The target is an Imm33 domain-containing immunity protein from an uncultured Capnocytophaga species.

Target sequence: MTNSICEAFHSAYVPIEENAPVICIGSLSEAPIYGSKITDWDENGEEFSIWYLTFGEEVAEETPEEVLTVTELLQQRPILSDFLHLEADFCFIIEADGSYDVFKDS

Starting antibody Fv, numbered sequentially along its heavy (H:) and light (L:) chains: VH: EVQLVESGGGLVQPGGSLRLSCAASGYTFDEYDLNWVRQAPGKGLEWVGMIGPSLGIIRYNQKFKDRFTISVDKSKNTLYLQMNSLRAEDTAVYYCARERGDYTMASFAYWGQGTLVTVSS VL: DIQMTQSPSSLSASVGDRVTITCRASKTRFYTLAWYQQKPGKAPKLLIYSNTKLESGVPSRFSGSGSGTDFTLTISSLQPEDFATYYCQQTSWSRDTFGQGTKVEIK

Folding the sequences together gives this model.
């Protein structure tokens, strides 16, 4: 399976589970949306990756944070469905007008 | 009062291993992420990695992932850094640092005194 | 990763001088910026968090400013206790990156 974002930016298509957690920083209604897929490890040494999303231009360290499932997130911001299938270490920005950029952070 | 106290530093030969400890007190241990930061003599600060003790989520500077392991013992309120396959460039003061608040982008308000690791033949 | 470049790497100043240190991030997309002071043999001390906010107990002669990729720490009137090395830090995406440091020395 693939989609236009993964194809256009040379990412493998990564299936994502409906109940997978996404770390959301800021108010979900705000733009731009910044996304970064971060590689983390658990206490058993097993690797996993998780999306960190920030919403809005002004972000401070005390900006409210929330963990949402993929399903919950996509109900509020359906445009994200095109981006969440990117593989680890990819980042994106989606502007208020729907324009976007995607890059891989190393 | 928040206190972080590192220990376990010392002299070790290249290829050797060492485990550093950071004893934390004065706050609820699993409420805040803890970080390792190192500083080679005469050089700047370098982030090594972090652990959130509540969920056990561990993040590494990619440079160190293959050789360093971060863990905690919640019963002792202690953070660990296990360092393996040590090299001369790992010679540094290693600091334990706690975030200012429980936020993903928090700065480091609390630091220990550091413990010196010297890797030398 | 976001790279943090500080300038200058060192500077000489006299007590009473206005001192400005800059920090440039390689990307514009994520920034909360902190500034730290470090004296020889001591751990870093947080001065500024969230770009411009003064940490409790830090003298008001310290201020942070900037936006986008360009950030500045200013000491409005340098005091004898301010001779130290200063580091910026970006704190975003859970990956922290420090600048290489700026040493402020007595002239």
């Amino acid at each position: 399976m693939t989609n236009s974002i993964c194809e256009a930016f040379h990412s493998a298509y990564v299936p994502i589970e409906e109940n997978a957690p996404v770390i959301c920083i800021g108010s979900l209604s705000e733009a731009p949306i910044y996304g970064s897929k971060i590689t983390d490890w658990d206490e058993n040494g097993e690797e996993f990756s998780i999306w960190y999303l920030t919403f809005g231009e002004e972000v401070a360290e005390e900006t409210p944070e929330e963990v949402l499932t993929v399903t919950e997130l996509l109900q509020q911001r359906p445009i994200l469905s095109d981006f969440l299938h990117l593989e680890a270490d990819f980042c994106f920005i989606i502007e208020a007008d729907g324009s976007y950029d995607v890059f891989k952070d190393s | 009062e928040v206190q972080l106290v590192e220990s376990g530093g010392g002299l070790v030969q290249p290829g050797g291993s060492l485990r550093l400890s950071c004893a934390a007190s004065g706050y609820t241990f699993d409420e805040y992420d803890l970080n390792w930061v190192r500083q080679a003599p005469g050089k700047g600060l370098e982030w090594v990695g972090m652990i959130g003790p509540s969920l056990g989520i561990i993040r590494y500077n990619q440079k160190f992932k293959d050789r360093f392991t971060i863990s905690v013992d919640k019963s002792k309120n202690t953070l660990y850094l296990q360092m393996n396959s040590l090299r001369a460039e790992d010679t540094a003061v290693y600091y334990c640092a706690r975030e200012r608040g429980d936020y993903t982008m928090a700065s480091f308000a609390y630091w220990g005194q550091g413990t010196l690791v010297t890797v030398s033949s | 990763d976001i790279q943090m470049t500080q300038s200058p790497s060192s500077l000489s100043a006299s007590v009473g001088d206005r001192v400005t240190i800059t920090c440039r991030a390689s990307k514009t997309r994520f920034y909360t910026l902190a500034w730290y002071q470090q004296k020889p043999g001591k751990a870093p001390k947080l001065l500024i968090y969230s770009n411009t906010k003064l940490e409790s107990g830090v003298p008001s002669r310290f201020s942070g400013s900037g936006s986008g990729t360009d950030f500045t720490l200013t000491i409005s009137s340098l005091q004898p206790e301010d001779f130290a090395t200063y580091y910026c830090q970006q704190t975003s995406w859970s990956r922290d990156t420090f600048g290489q440091g700026t040493k402020v020395e007595i002239k």

Structures and outcomes alike are computed rather than measured, and each verdict on binding rests on a predicted score for the interface.

The first variant combines H:R59N with L:R95Y, and predicted affinity falls sharply. In the starting design, H:R59 of CDR-H2 forms a salt bridge with target D40, hydrogen-bonds to target Y52 and lies against target I38. L:R95 of CDR-L3 has no stable contact. Asparagine lacks arginine's reach and charge, which may matter here, but the variant cannot be placed reliably on the target and both positions change together.

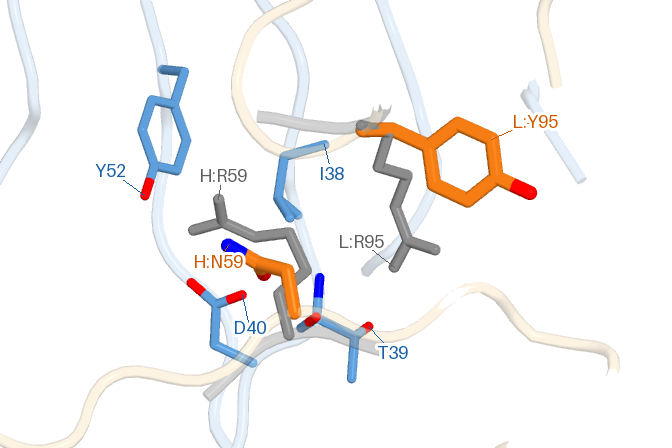
H:R59N and L:R95Y, laid onto the earlier pose near target I38, D40 and Y52, with old side chains gray, new ones orange and target residues blue. In every panel, a dashed line is a polar contact in that particular model; the discussion ignores those that don't recur across predictions.

H:Y103K with L:R29I outperforms the starting design in silico. In CDR-H3, the tyrosine rests against target E61 and E62, whereas the lysine only grazes this acidic loop. In CDR-L1, isoleucine keeps the arginine's contact with target F103 but not with Y34. Elsewhere, L:W93 gains a hydrogen bond to target T54 and H:R100 loses its salt bridge to target E61. Positive charge near glutamates and a nonpolar group beside phenylalanine are both plausible benefits. The pair is carried forward as the current lead.

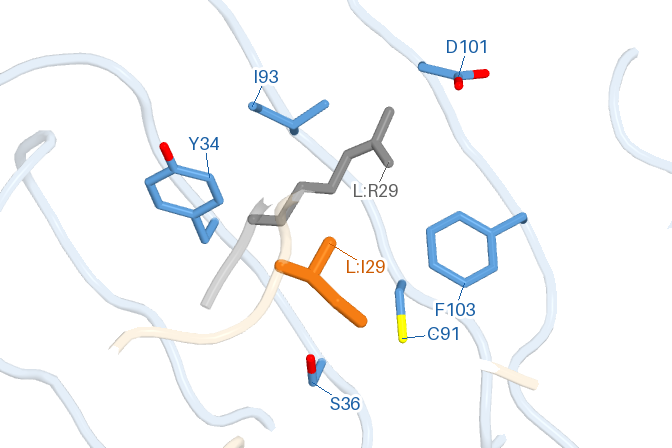
L:R29I among target Y34, C91, I93 and F103.

The pairing of L:I29M and L:S50G is inferior to the current lead by the score. Methionine keeps the contact with target F103 and also reaches C91. Glycine, however, removes the CDR-L2 hydroxyl that hydrogen-bonds to target E61. The extra nonpolar contact may be too little to pay for that bond.

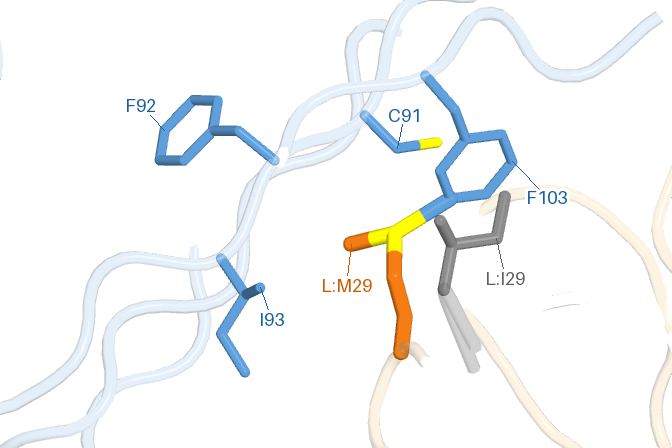
L:I29M near target C91, I93 and F103, with the old binder laid onto the new pose.

With H:T104V and L:I29M, predicted affinity is essentially unchanged. Valine gives up the threonine's hydrogen bond to target E65 and instead touches the nonpolar I25, while methionine again sits against target F103. Both mutations appear tolerable, unless their effects cancel, which points to L:S50G as the likelier liability in the previous variant. The current lead stays.

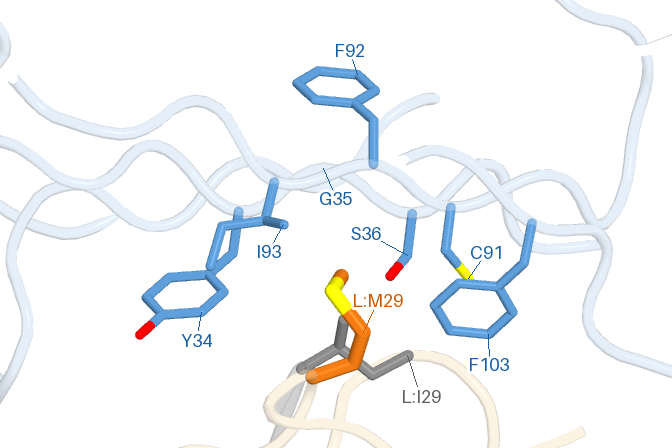
L:I29M beside target Y34, C91 and F103.

Introducing H:A106S and L:T32I is expected to enhance affinity. Neither original residue has a stable contact in the current lead. The new CDR-H3 serine hydrogen-bonds to target E61, and the CDR-L1 isoleucine packs against target A60 and E61. The H:R100 salt bridge to that glutamate returns and H:K103 settles against it, though the bond from L:W93 to target T54 goes. Enclosing one carboxylate with donors while covering the loop beside it probably explains the gain. Both mutations join the current lead.

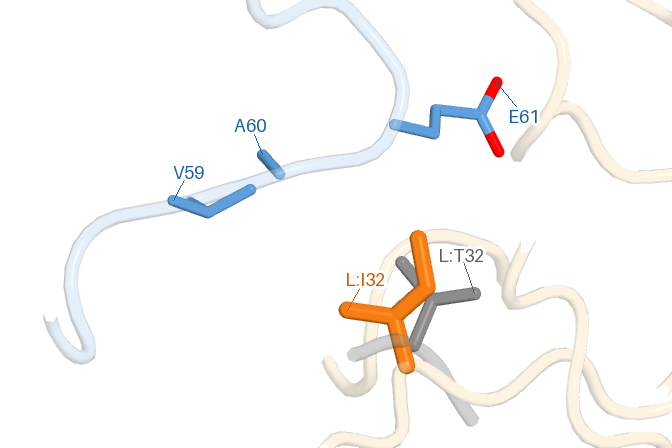
L:T32I beside target V59, A60 and E61.

H:T104V returns alongside L:R95S, and the variant underperforms badly in silico. Valine again trades hydrogen bonding with target E65 for contact with I25. L:R95 forms a salt bridge with target D105 in the current lead, and serine leaves nothing in its place. Since H:T104V seemed tolerable earlier, the lost arginine is the stronger suspect, although the background has changed.

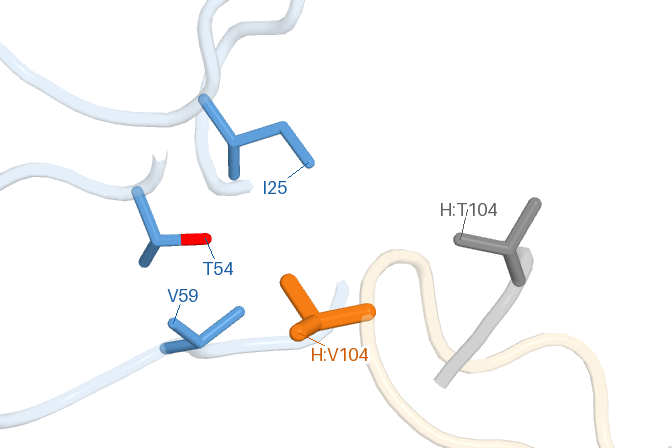
H:T104V near target I25, T54 and V59, with the old binder laid onto the new pose.

Predicted affinity drops steeply with H:I58V and L:I29D. The backbone pairing between H:58 and target W41 survives, as one would expect of a bond that needs no side chain. Aspartate at L:29 only brushes target Y34, S36 and F103, where isoleucine packs against the F103 ring. A negative charge probably suits this partly aromatic patch poorly, especially on an acidic target.

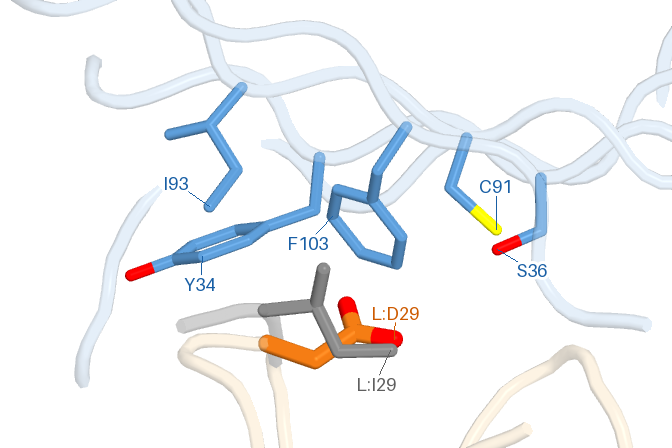
L:I29D near target Y34, S36 and F103.

The variant carrying H:M105Y and L:W93P is far inferior by the score. Tyrosine in CDR-H3 retains the methionine's contact with target I25 and adds V59 and E61. In CDR-L3, tryptophan spans target I25 and Y52, but proline reaches only Y52. Losing the broad indole and constraining the loop may be costly, or the rigid tyrosine may fit poorly despite its added contacts.

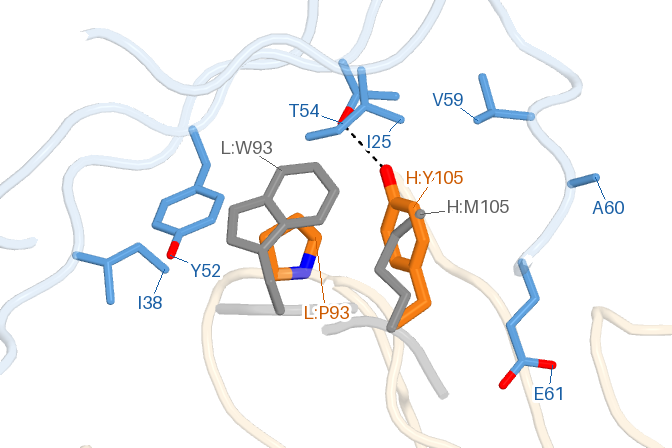
H:M105Y and L:W93P around target I25, Y52, V59 and E61.

Together, H:S107G and L:S94Q are expected to reduce affinity. H:S107 in CDR-H3 hydrogen-bonds to target E61 through both backbone and side chain, and glycine keeps neither bond. Glutamine in CDR-L3 bonds to target S36 and packs against I38, which the serine hardly reaches. Meanwhile, L:S50 and L:K53 let go of target E61 and E62. The new contacts apparently cannot make up for a looser hold on the acidic loop.

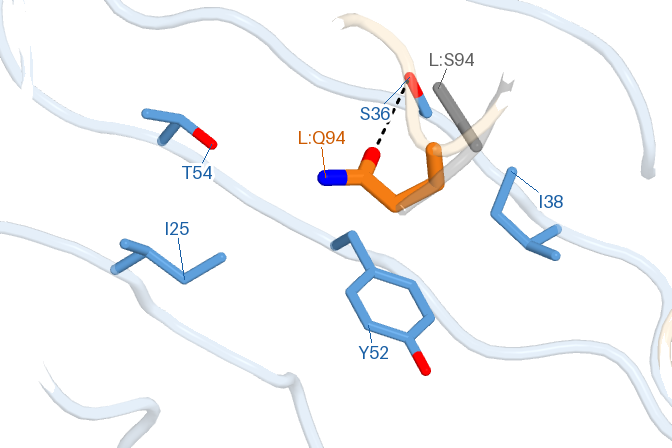
L:S94Q beside target S36, I38 and Y52.

Combining H:M105Y with L:R95S sends predicted affinity far below that of the current lead. The mutations replace the methionine on target I25 and the arginine paired with target D105, and no dependable binding pose emerges. Each has already appeared in a much weaker variant by the score, so either or both could be responsible.

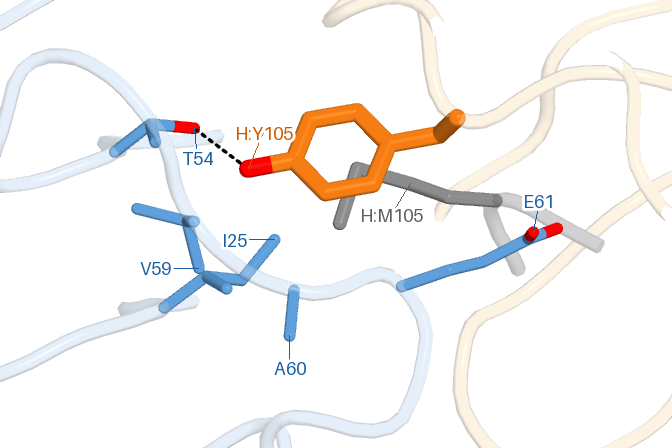
H:M105Y with target I25, V59 and E61.

H:I57L plus H:R59G underperforms by a wide margin in silico. Leucine in CDR-H2 keeps the isoleucine's contact with target F48 but loses D40. Glycine gives up the arginine's salt bridge to target D40, its hydrogen bond to Y52 and its packing on I38. L:S94 and L:R95 pick up contacts along that target strand, seemingly without replacing what one long, charged side chain provides.

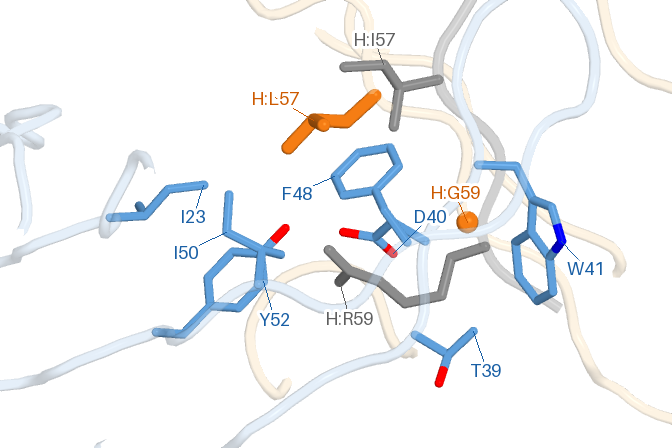
H:I57L and H:R59G near target D40, W41, F48 and Y52.

Predicted affinity falls when H:L55F is paired with H:S106F. The CDR-H2 leucine only skims target E43, and phenylalanine there finds no stable partner. At H:106, the ring packs against target E61 and the backbone bonds to it, but the serine hydroxyl is gone, as are the contacts of H:R100 and H:K103 with that glutamate. Although other neighbors gain contacts with it, the bulky ring may keep its charged partners away.

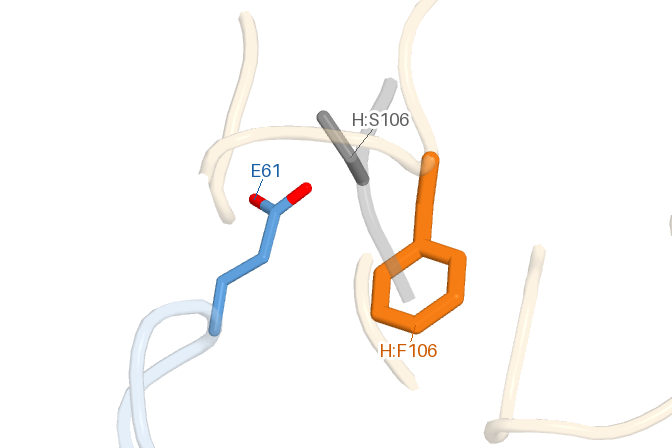
H:S106F beside target E61.

H:S107N with L:S50K is expected to reduce affinity greatly. In the current lead, both serines hydrogen-bond to target E61, with L:S50 engaging its backbone. The variant yields no trustworthy pose, so its contacts are unknown. Lysine might seem a natural match for an acidic loop, but these closely set positions may have room only for small donors.

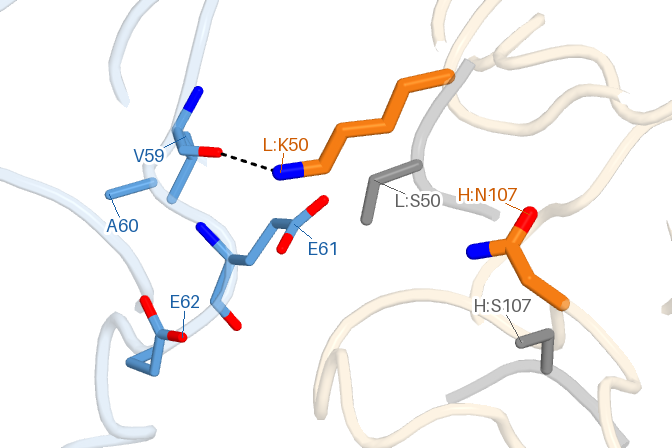
L:S50K and H:S107N near target A60, E61 and E62.

The combination of H:R100L and H:S107Y is inferior by the score. Both CDR-H3 positions lose contact with the target, removing a salt bridge and the serine's hydrogen bonds to target E61. L:K53 switches its salt bridge from target E62 to E61, which may soften the loss.

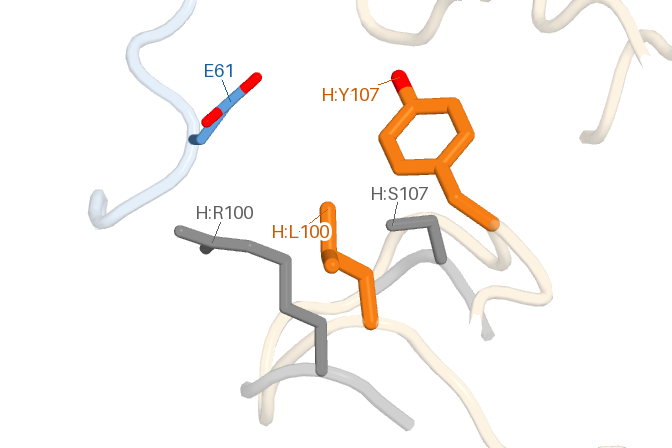
H:S107Y and H:R100L around target E61.

With H:L55F and H:R59K, predicted affinity plunges. The leucine has only a marginal contact with target E43, whereas the arginine engages target I38, D40 and Y52. No reliable pose shows what replaces these contacts. Lysine preserves the charge but lacks the flat guanidinium with its several donors, so charge alone may be insufficient, though H:L55F could share the blame.

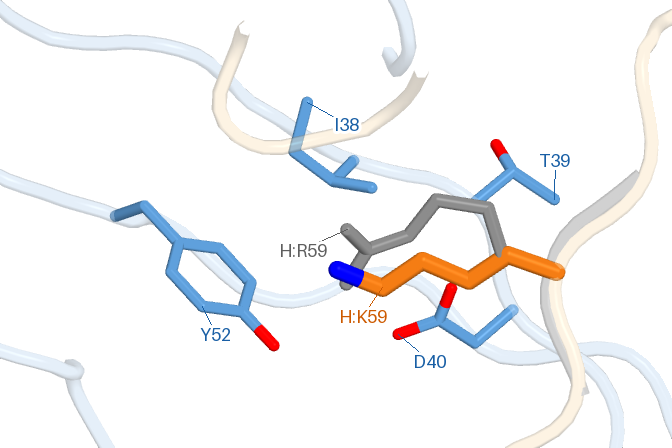
H:R59K near target I38, D40 and Y52, with the variant laid onto the earlier pose.

H:G101T together with L:W93P strongly underperforms in silico. The CDR-H3 glycine lies at the edge of target E61, and the tryptophan covers target I25 and Y52. The variant's placement is too uncertain to interpret. Threonine may crowd the loop, but a second large decline involving L:W93P suggests that the indole matters.

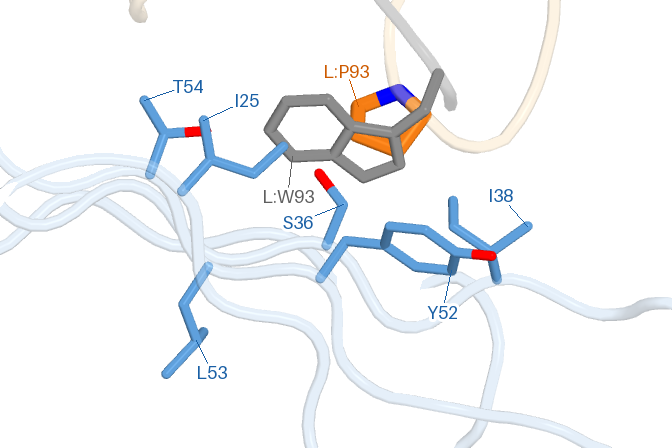
L:W93P near target I25, I38 and Y52, with the variant laid onto the earlier pose.

A variant with H:S107G and L:S50A is far inferior by the score. Neither replacement keeps the serines' hydrogen bonds to target E61, and the salt bridge from L:K53 to target E62 also disappears. Small size is apparently not enough at these positions, and the hydroxyls seem to count too.

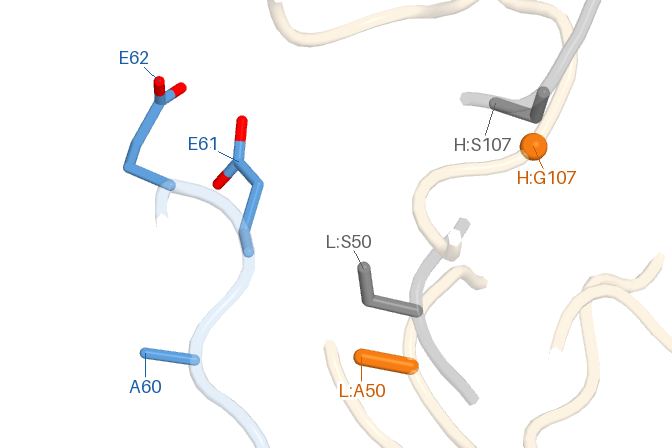
L:S50A and H:S107G near target A60, E61 and E62.

The best design overall carries H:Y103K, H:A106S, L:R29I and L:T32I. Its interface is predicted with confidence, and it is far superior to the starting design by the score.

Final sequence: VH: EVQLVESGGGLVQPGGSLRLSCAASGYTFDEYDLNWVRQAPGKGLEWVGMIGPSLGIIRYNQKFKDRFTISVDKSKNTLYLQMNSLRAEDTAVYYCARERGDKTMSSFAYWGQGTLVTVSS VL: DIQMTQSPSSLSASVGDRVTITCRASKTIFYILAWYQQKPGKAPKLLIYSNTKLESGVPSRFSGSGSGTDFTLTISSLQPEDFATYYCQQTSWSRDTFGQGTKVEIK

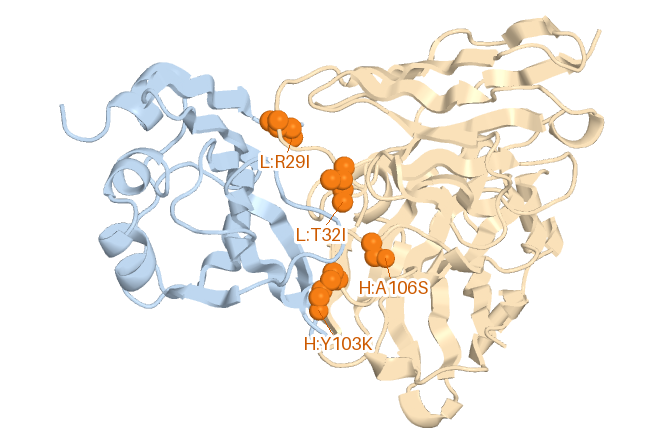
The final complex, with the target pale blue, the binder pale orange and side chains that differ from the start as orange spheres.

The predictions favor a binder that surrounds the target's acidic loop, above all E61. Serines at H:106, H:107 and L:50 supply compact hydrogen-bond donors, H:R100 and L:K53 pair with target E61 and E62, H:K103 lies against both, and L:I32 covers target A60 and E61. On the target's strands, the preference is for arginine at H:59, linking D40 and Y52, beside backbone pairing from H:G56 and H:I58 to target E43 and W41. Arginine is also favored at L:95, opposite target D105.

Nonpolar contacts complete the modelled interface. H:M105 and the broad ring of L:W93 meet target I25, with the ring extending to Y52. L:F30 lies on target Y34, T54 and V59, and isoleucine or perhaps methionine at L:29 suits target F103.

Because every mutation was tried with a partner, individual preferences remain inferences. With that caution, the predictions argue against enlarging the serines around target E61 or removing their hydroxyls, replacing the arginines at H:59 and L:95, putting proline at L:93 or tyrosine at H:105, and placing a negative charge at L:29.